Scientist: How does an antibody grip a site where a loop mixes acidic and oily side chains, beside helices bearing lysines? The target is an HxlR family transcriptional regulator from Methanocaldococcaceae.

Target sequence: MENLLKLLAKKHVKEILQYLDTHGEVHFGQLHKDLNIHKGTLGNILDELVESEILNKRREETDALLPKTYYSLTNFGKRVLMVYKLCNALKKEDDTPIKIIYGDKVIASSY

Starting antibody Fv: VH: EVQLQQSGAELVRPGALVKLSCKASGFNFRNNPIHWVKQRPEQGLEWIGWIRPRDGATIYDPRFRGKASITADTSSNTAYLQLSSLTSEDAAVYYCATVLIIEGILYLYWGQGTTLTVSA VL: DIQMTQSPSSLFASLGGKVTITCKASQDISGSLAWFQHKPGKGPRLLIHYTDTLQPGIPSRFSGSGSGRDYSFSISNLEPEDIATYYCLQYFTGSTFGGGTKLEIK

A model of the two together, with the target as the first chain:
């Protein structure tokens, strides 16, 4: 848990995960172009997200001499996006209760 | 150790057919594509295409369709480049190559090249 | 069917100097651009892939840059072993080498 939260709090991580949620599987070059993140920084973050099983990394044997690298969210990665949604809900100053449901069970409640 | 050992130089007649070989060792031949590249002194380098030995899938550059045929024999870990209807334009050095990803790092390995001479 | 225009076709430079080679693609290749060094009797040596990523063991005096259709390659502090022909390669769709640049050093 602490390692997951630390990773999700790193600069650019939310932006990368939301981009992949919207666009599906994307080539490294497209991520670099569309997110305007320094190439070395982006590569390091993506490798960390793959190591944490949040992303899949697929190397395509392509119509070319050199391979291309693609990234996509795992099923775990898609569920991890809920952390950002929860953070947004917690920032609202209203009386709305927050419940965390796993399957048909409430596992946490606010007020 | 990764190695690509290519067949020896060839002297052939115009209109003939030739088959060049590339024997692989030191890596998983079945799962790694073998590429072919043509090199001429005045025209530089041209990528011909590749084969995936596991299932025989191939891709060719459009300029080589009808000229080149790439095959592989997984029992001998050998890829082949066949060139047909040879002309002086086919005289070149031909390289085979493979790309391996080892611990996230890309490595490109080449054979030593095979010189093809086409003479009347 | 992406064309690559590499300039210049030949260069003459002094030891310790700097050279720059350019490649222009016929369409956006999104950084899928590599640089190779080719010496007679050997297969082309990969120096840089994805625009500016140096291969292990390649000195930092080699560099690449660019985006979209326009890419550059530079060698600083030229050494005698840098005498070679240099090629760009696009690998966005298919693979197209540039025409090459023959570098000679005095």

Colleague: All structures and binding changes here come from a model's predictions, not from measurement. Numbering is sequential along each chain; HC and LC mark the antibody's heavy and light chains, and unprefixed residues are the target's. Initially, both chains surround the loop from E61 to P67, while LC D28 and LC D52 form salt bridges with K33 and K39, respectively.

Scientist: What do HC I59P and HC L106I do?

Colleague: They are expected to leave binding about the same. The proline touches D63 as its predecessor does, while HC I106 keeps P67 but loses L66. The starting design stays.

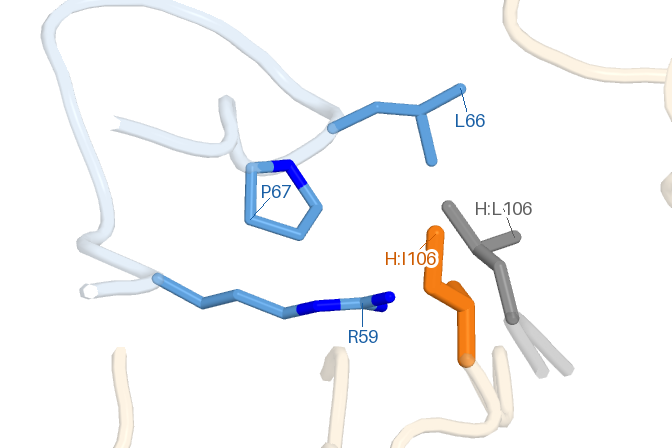
HC L106I near R59, L66 and P67, with the old side chain gray, the new one orange and target residues blue. Dashes in these pictures mark polar contacts in a single prediction; the description keeps to bonds found in a majority of the models.

Scientist: And LC S30L with LC T53D?

Colleague: That pair is expected to help greatly, and both are kept. The serine only grazes G29, whereas leucine rests against G29 and Q30. The aspartate turns a hydrogen bond with K39 into a salt bridge. Better helix coverage, charge pairing or both could account for the gain.

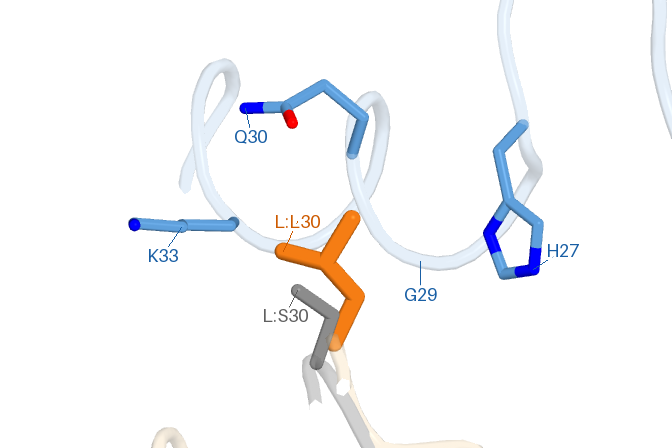
LC S30L near H27, G29, Q30 and K33.

Scientist: What about LC L30S with LC F92Y?

Colleague: This is expected to hurt badly. Serine retains G29 but gives up Q30, while tyrosine preserves the backbone hydrogen bond to K68. Reduced helix packing is a plausible cause, though the variant doesn't isolate it.

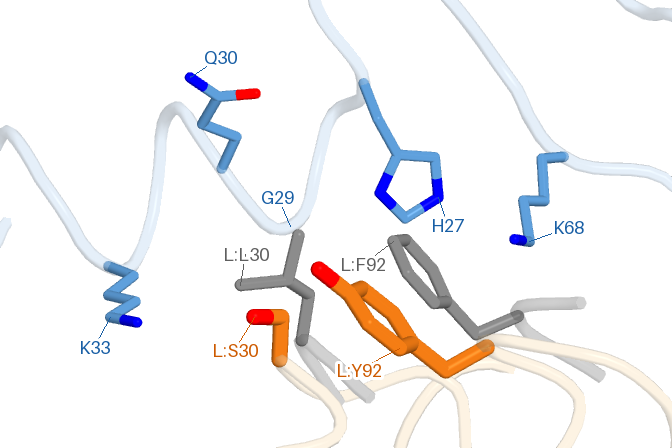
LC L30S and LC F92Y near G29, Q30 and K68.

Scientist: How do LC S32H and LC Y91D fare?

Colleague: They are expected to hurt considerably. Histidine lies against H27 and K68 but lacks serine's hydrogen bond to H27, and LC L30 loses G29 and Q30. The aspartate gains a backbone hydrogen bond to K68, yet places a charge against oily L66, which may be costly.

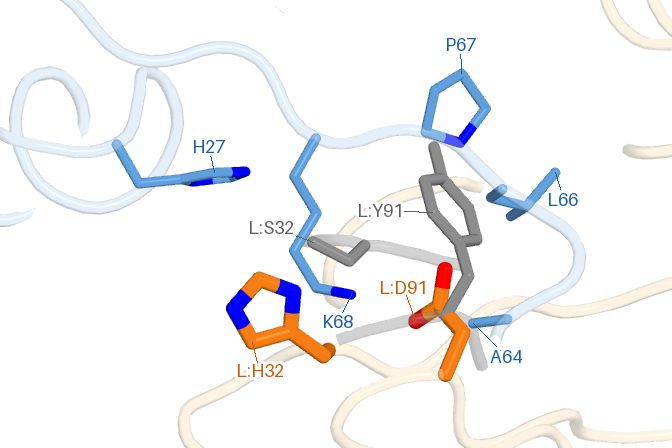
LC Y91D and LC S32H near H27, L66 and K68.

Scientist: Suppose we take LC D52H and LC D53R?

Colleague: Those are expected to hurt severely. Both salt bridges to K39 disappear. Histidine merely touches K39 and G40, and arginine sits near the positive K57 and R59, suggesting repulsion on top of lost attraction.

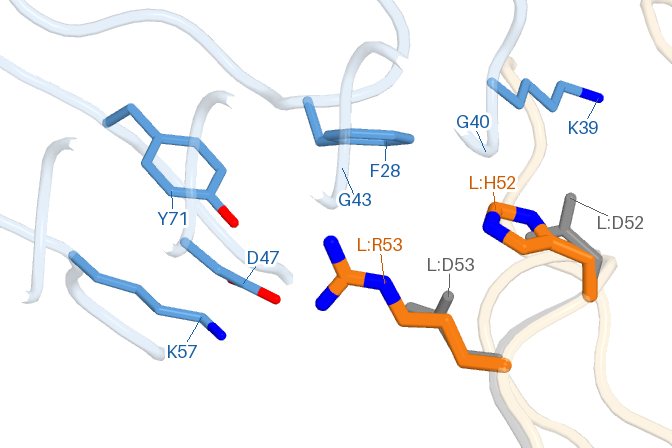
LC D53R and LC D52H near K39, G40 and K57, with the old binder laid onto the new pose.

Scientist: What happens with HC P33Y and LC G94L?

Colleague: They are expected to help, giving the best design so far. Tyrosine reaches E61, where proline has no steady contact, and leucine adds a backbone-to-backbone hydrogen bond with D63. Together they may hold the loop more snugly, even though HC R52 loses its salt bridge to E61.

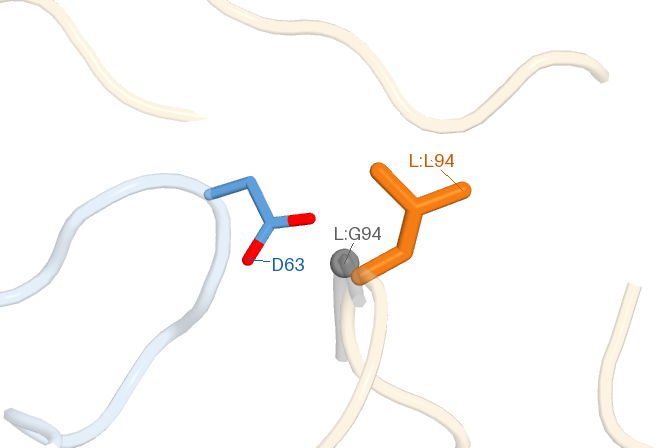
LC G94L beside D63.

Scientist: And HC W50N with LC L94N?

Colleague: Little change is expected, so neither is kept. HC N50 loses tryptophan's packing against T62 and D63 but still hydrogen-bonds to the T62 backbone, and LC N94 retains a backbone bond to D63. New contacts from HC Y33 and HC I59 to T62 may compensate.

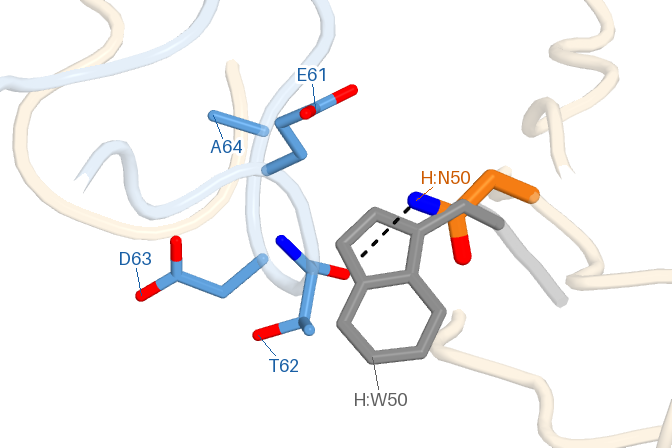
HC W50N near E61, T62, D63 and A64.

Scientist: What comes of LC G31L and LC T93R?

Colleague: This variant is expected to help, and both mutations carry forward. Leucine settles against H32 and K39, where glycine makes no lasting contact, and LC S32 and LC Y50 gain hydrogen bonds to H27. Arginine, like threonine, only brushes D63 and K68. The contacts suggest added helix packing, but the two effects aren't separated.

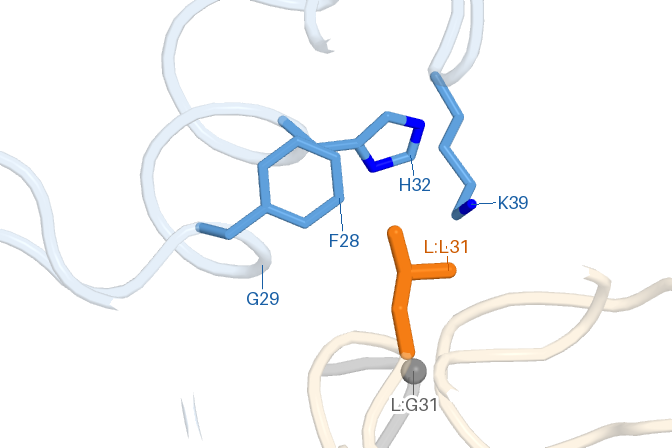
LC G31L near F28, G29, H32 and K39.

Scientist: How about LC Y50V with LC L94H?

Colleague: Predicted binding holds level, and the best design so far stands. Valine touches F28 and K39 but drops tyrosine's hydrogen bonds, while histidine adds packing against D63. New heavy-chain hydrogen bonds to the loop backbone may offset the losses.

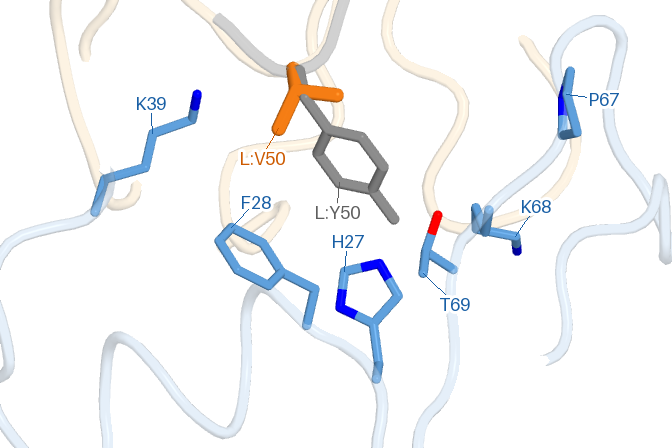
LC Y50V near H27, F28, K39 and T69.

Scientist: And LC L31V alongside LC F92Y?

Colleague: They are expected to make no real difference, and neither is adopted. Valine covers H32 and K39 as leucine does, and also meets F28. The hydrogen bond to K68 uses the antibody's backbone, which probably explains why either ring serves.

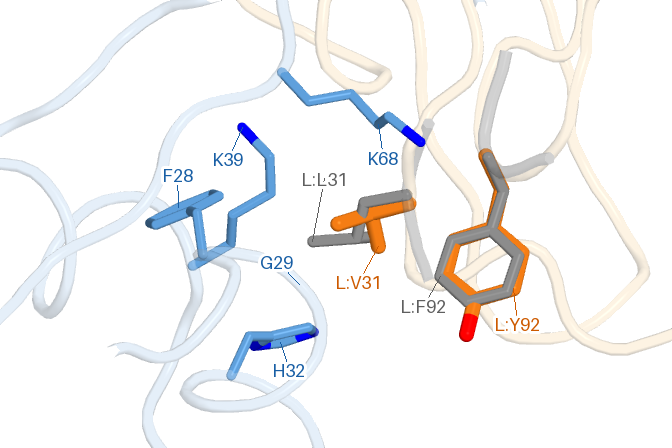
LC L31V and LC F92Y near F28, H32, K39 and K68.

Scientist: What do LC L31P and LC S95Y give?

Colleague: They are expected to hurt greatly. Beforehand, leucine touches H32 and K39, and serine hydrogen-bonds to the L65 backbone. The variant cannot be placed reliably on the target, so contacts offer no explanation. Proline might distort its loop, or tyrosine might crowd the interface.

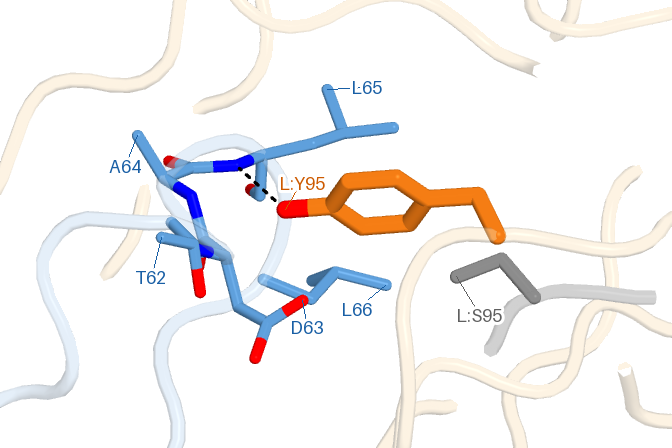
LC S95Y near D63, A64, L65 and L66.

Scientist: What about HC L106W with LC D52I?

Colleague: The combination is expected to hurt substantially. Tryptophan keeps P67 and adds L66, but HC I101 loses P67 and LC Y50 loses H27. Isoleucine still touches K39 without pairing with its charge. The missing salt bridge or the added bulk could be responsible.

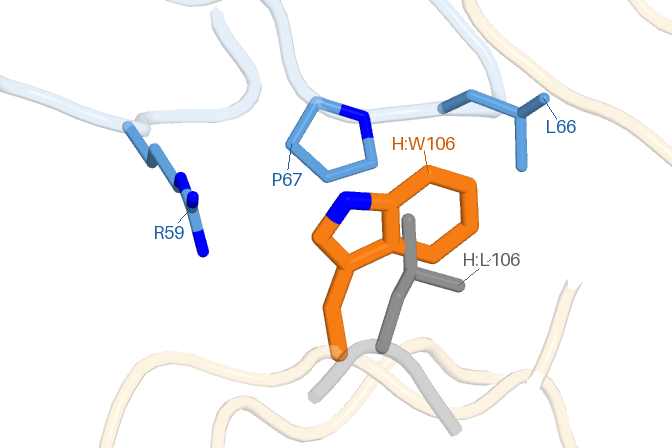
HC L106W near R59, L66 and P67.

Scientist: How does LC L31E with LC S32T compare?

Colleague: It is expected to hurt markedly. Glutamate gains a salt bridge to K39 and trades leucine's packing against H32 for a hydrogen bond. However, LC T32 lacks serine's hydrogen bond to H27, and LC Y50 loses H27 too. Another charge pair apparently cannot make up for those losses.

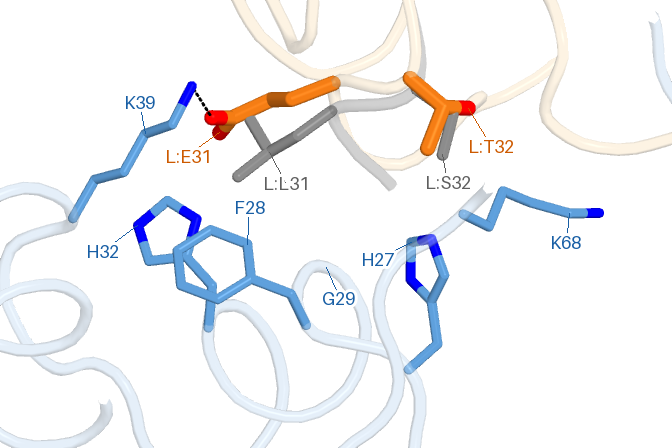
LC L31E and LC S32T near H27, H32 and K39.

Scientist: And HC H35W with LC R93D?

Colleague: These are expected to hurt badly. Tryptophan keeps histidine's L65 contact but exchanges E61 for A64, while HC W47 loses A64 and HC V99 loses P67, perhaps through crowding. Aspartate replaces a glancing arginine contact with a negative charge near D63, which probably repels it.

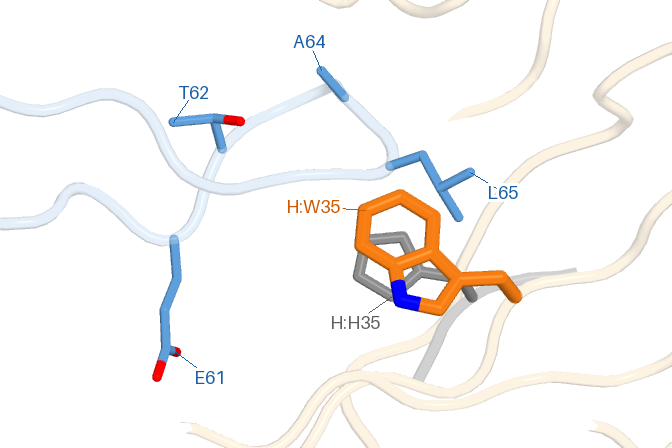
HC H35W near E61, A64 and L65.

Scientist: What of LC Y50N and LC S95K?

Colleague: Together they are expected to hurt a great deal. Asparagine retains only the backbone bond to K39, shedding H27, F28 and T69. Lysine gains a salt bridge to D63 but loses serine's bond to the L65 backbone. It also lies against A64 and L65, which HC W47 loses, suggesting that it displaces useful packing.

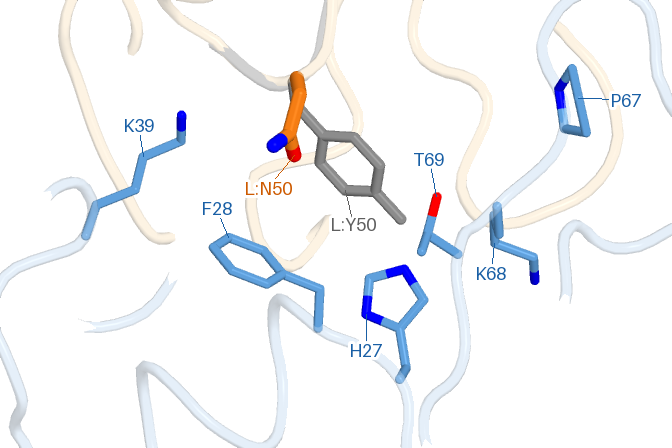
LC Y50N near H27, F28, K39 and T69.

Scientist: Which design comes out best overall?

Colleague: The one carrying HC P33Y and LC S30L, G31L, T53D, T93R and G94L. It is predicted to bind far better than the start, with a confidently modelled interface.

Final sequence: VH: EVQLQQSGAELVRPGALVKLSCKASGFNFRNNYIHWVKQRPEQGLEWIGWIRPRDGATIYDPRFRGKASITADTSSNTAYLQLSSLTSEDAAVYYCATVLIIEGILYLYWGQGTTLTVSA VL: DIQMTQSPSSLFASLGGKVTITCKASQDILLSLAWFQHKPGKGPRLLIHYTDDLQPGIPSRFSGSGSGRDYSFSISNLEPEDIATYYCLQYFRLSTFGGGTKLEIK

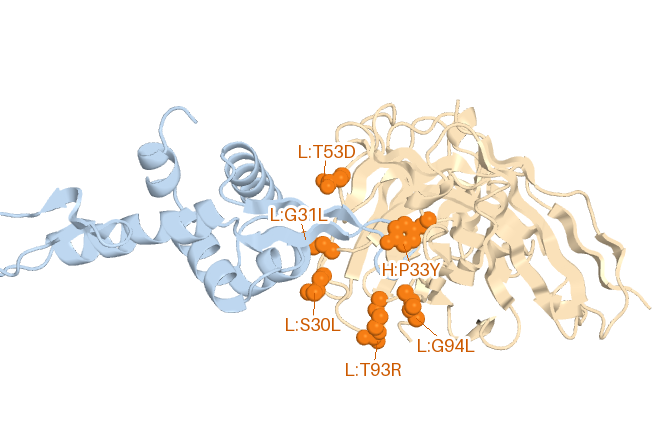
The final complex, with the target pale blue, the binder pale orange and side chains that differ from the start as orange spheres.

Scientist: So what does this target want from a binder?

Colleague: On the helices, the predictions favor nonpolar cover beside acidic partners for the lysines: leucine at LC 30, leucine or valine at LC 31, and aspartates at LC 52 and LC 53 facing K39. They also favor serine at LC 32, hydrogen-bonded to H27.

Around the loop, they favor HC Y33 against E61, with HC H35, HC W47 and LC Y91 enclosing L65 and L66. Backbone hydrogen bonds from LC 92 and LC 94 tolerate different side chains, whereas LC 95 seems best as a small serine.

The variants predicted to bind worse suggest avoiding the loss of acids beside K39, acid near D63 or L66, proline at LC 31, and extra bulk at HC 35, HC 106 or LC 95. Since the mutations come in pairs, each single-position preference remains an inference.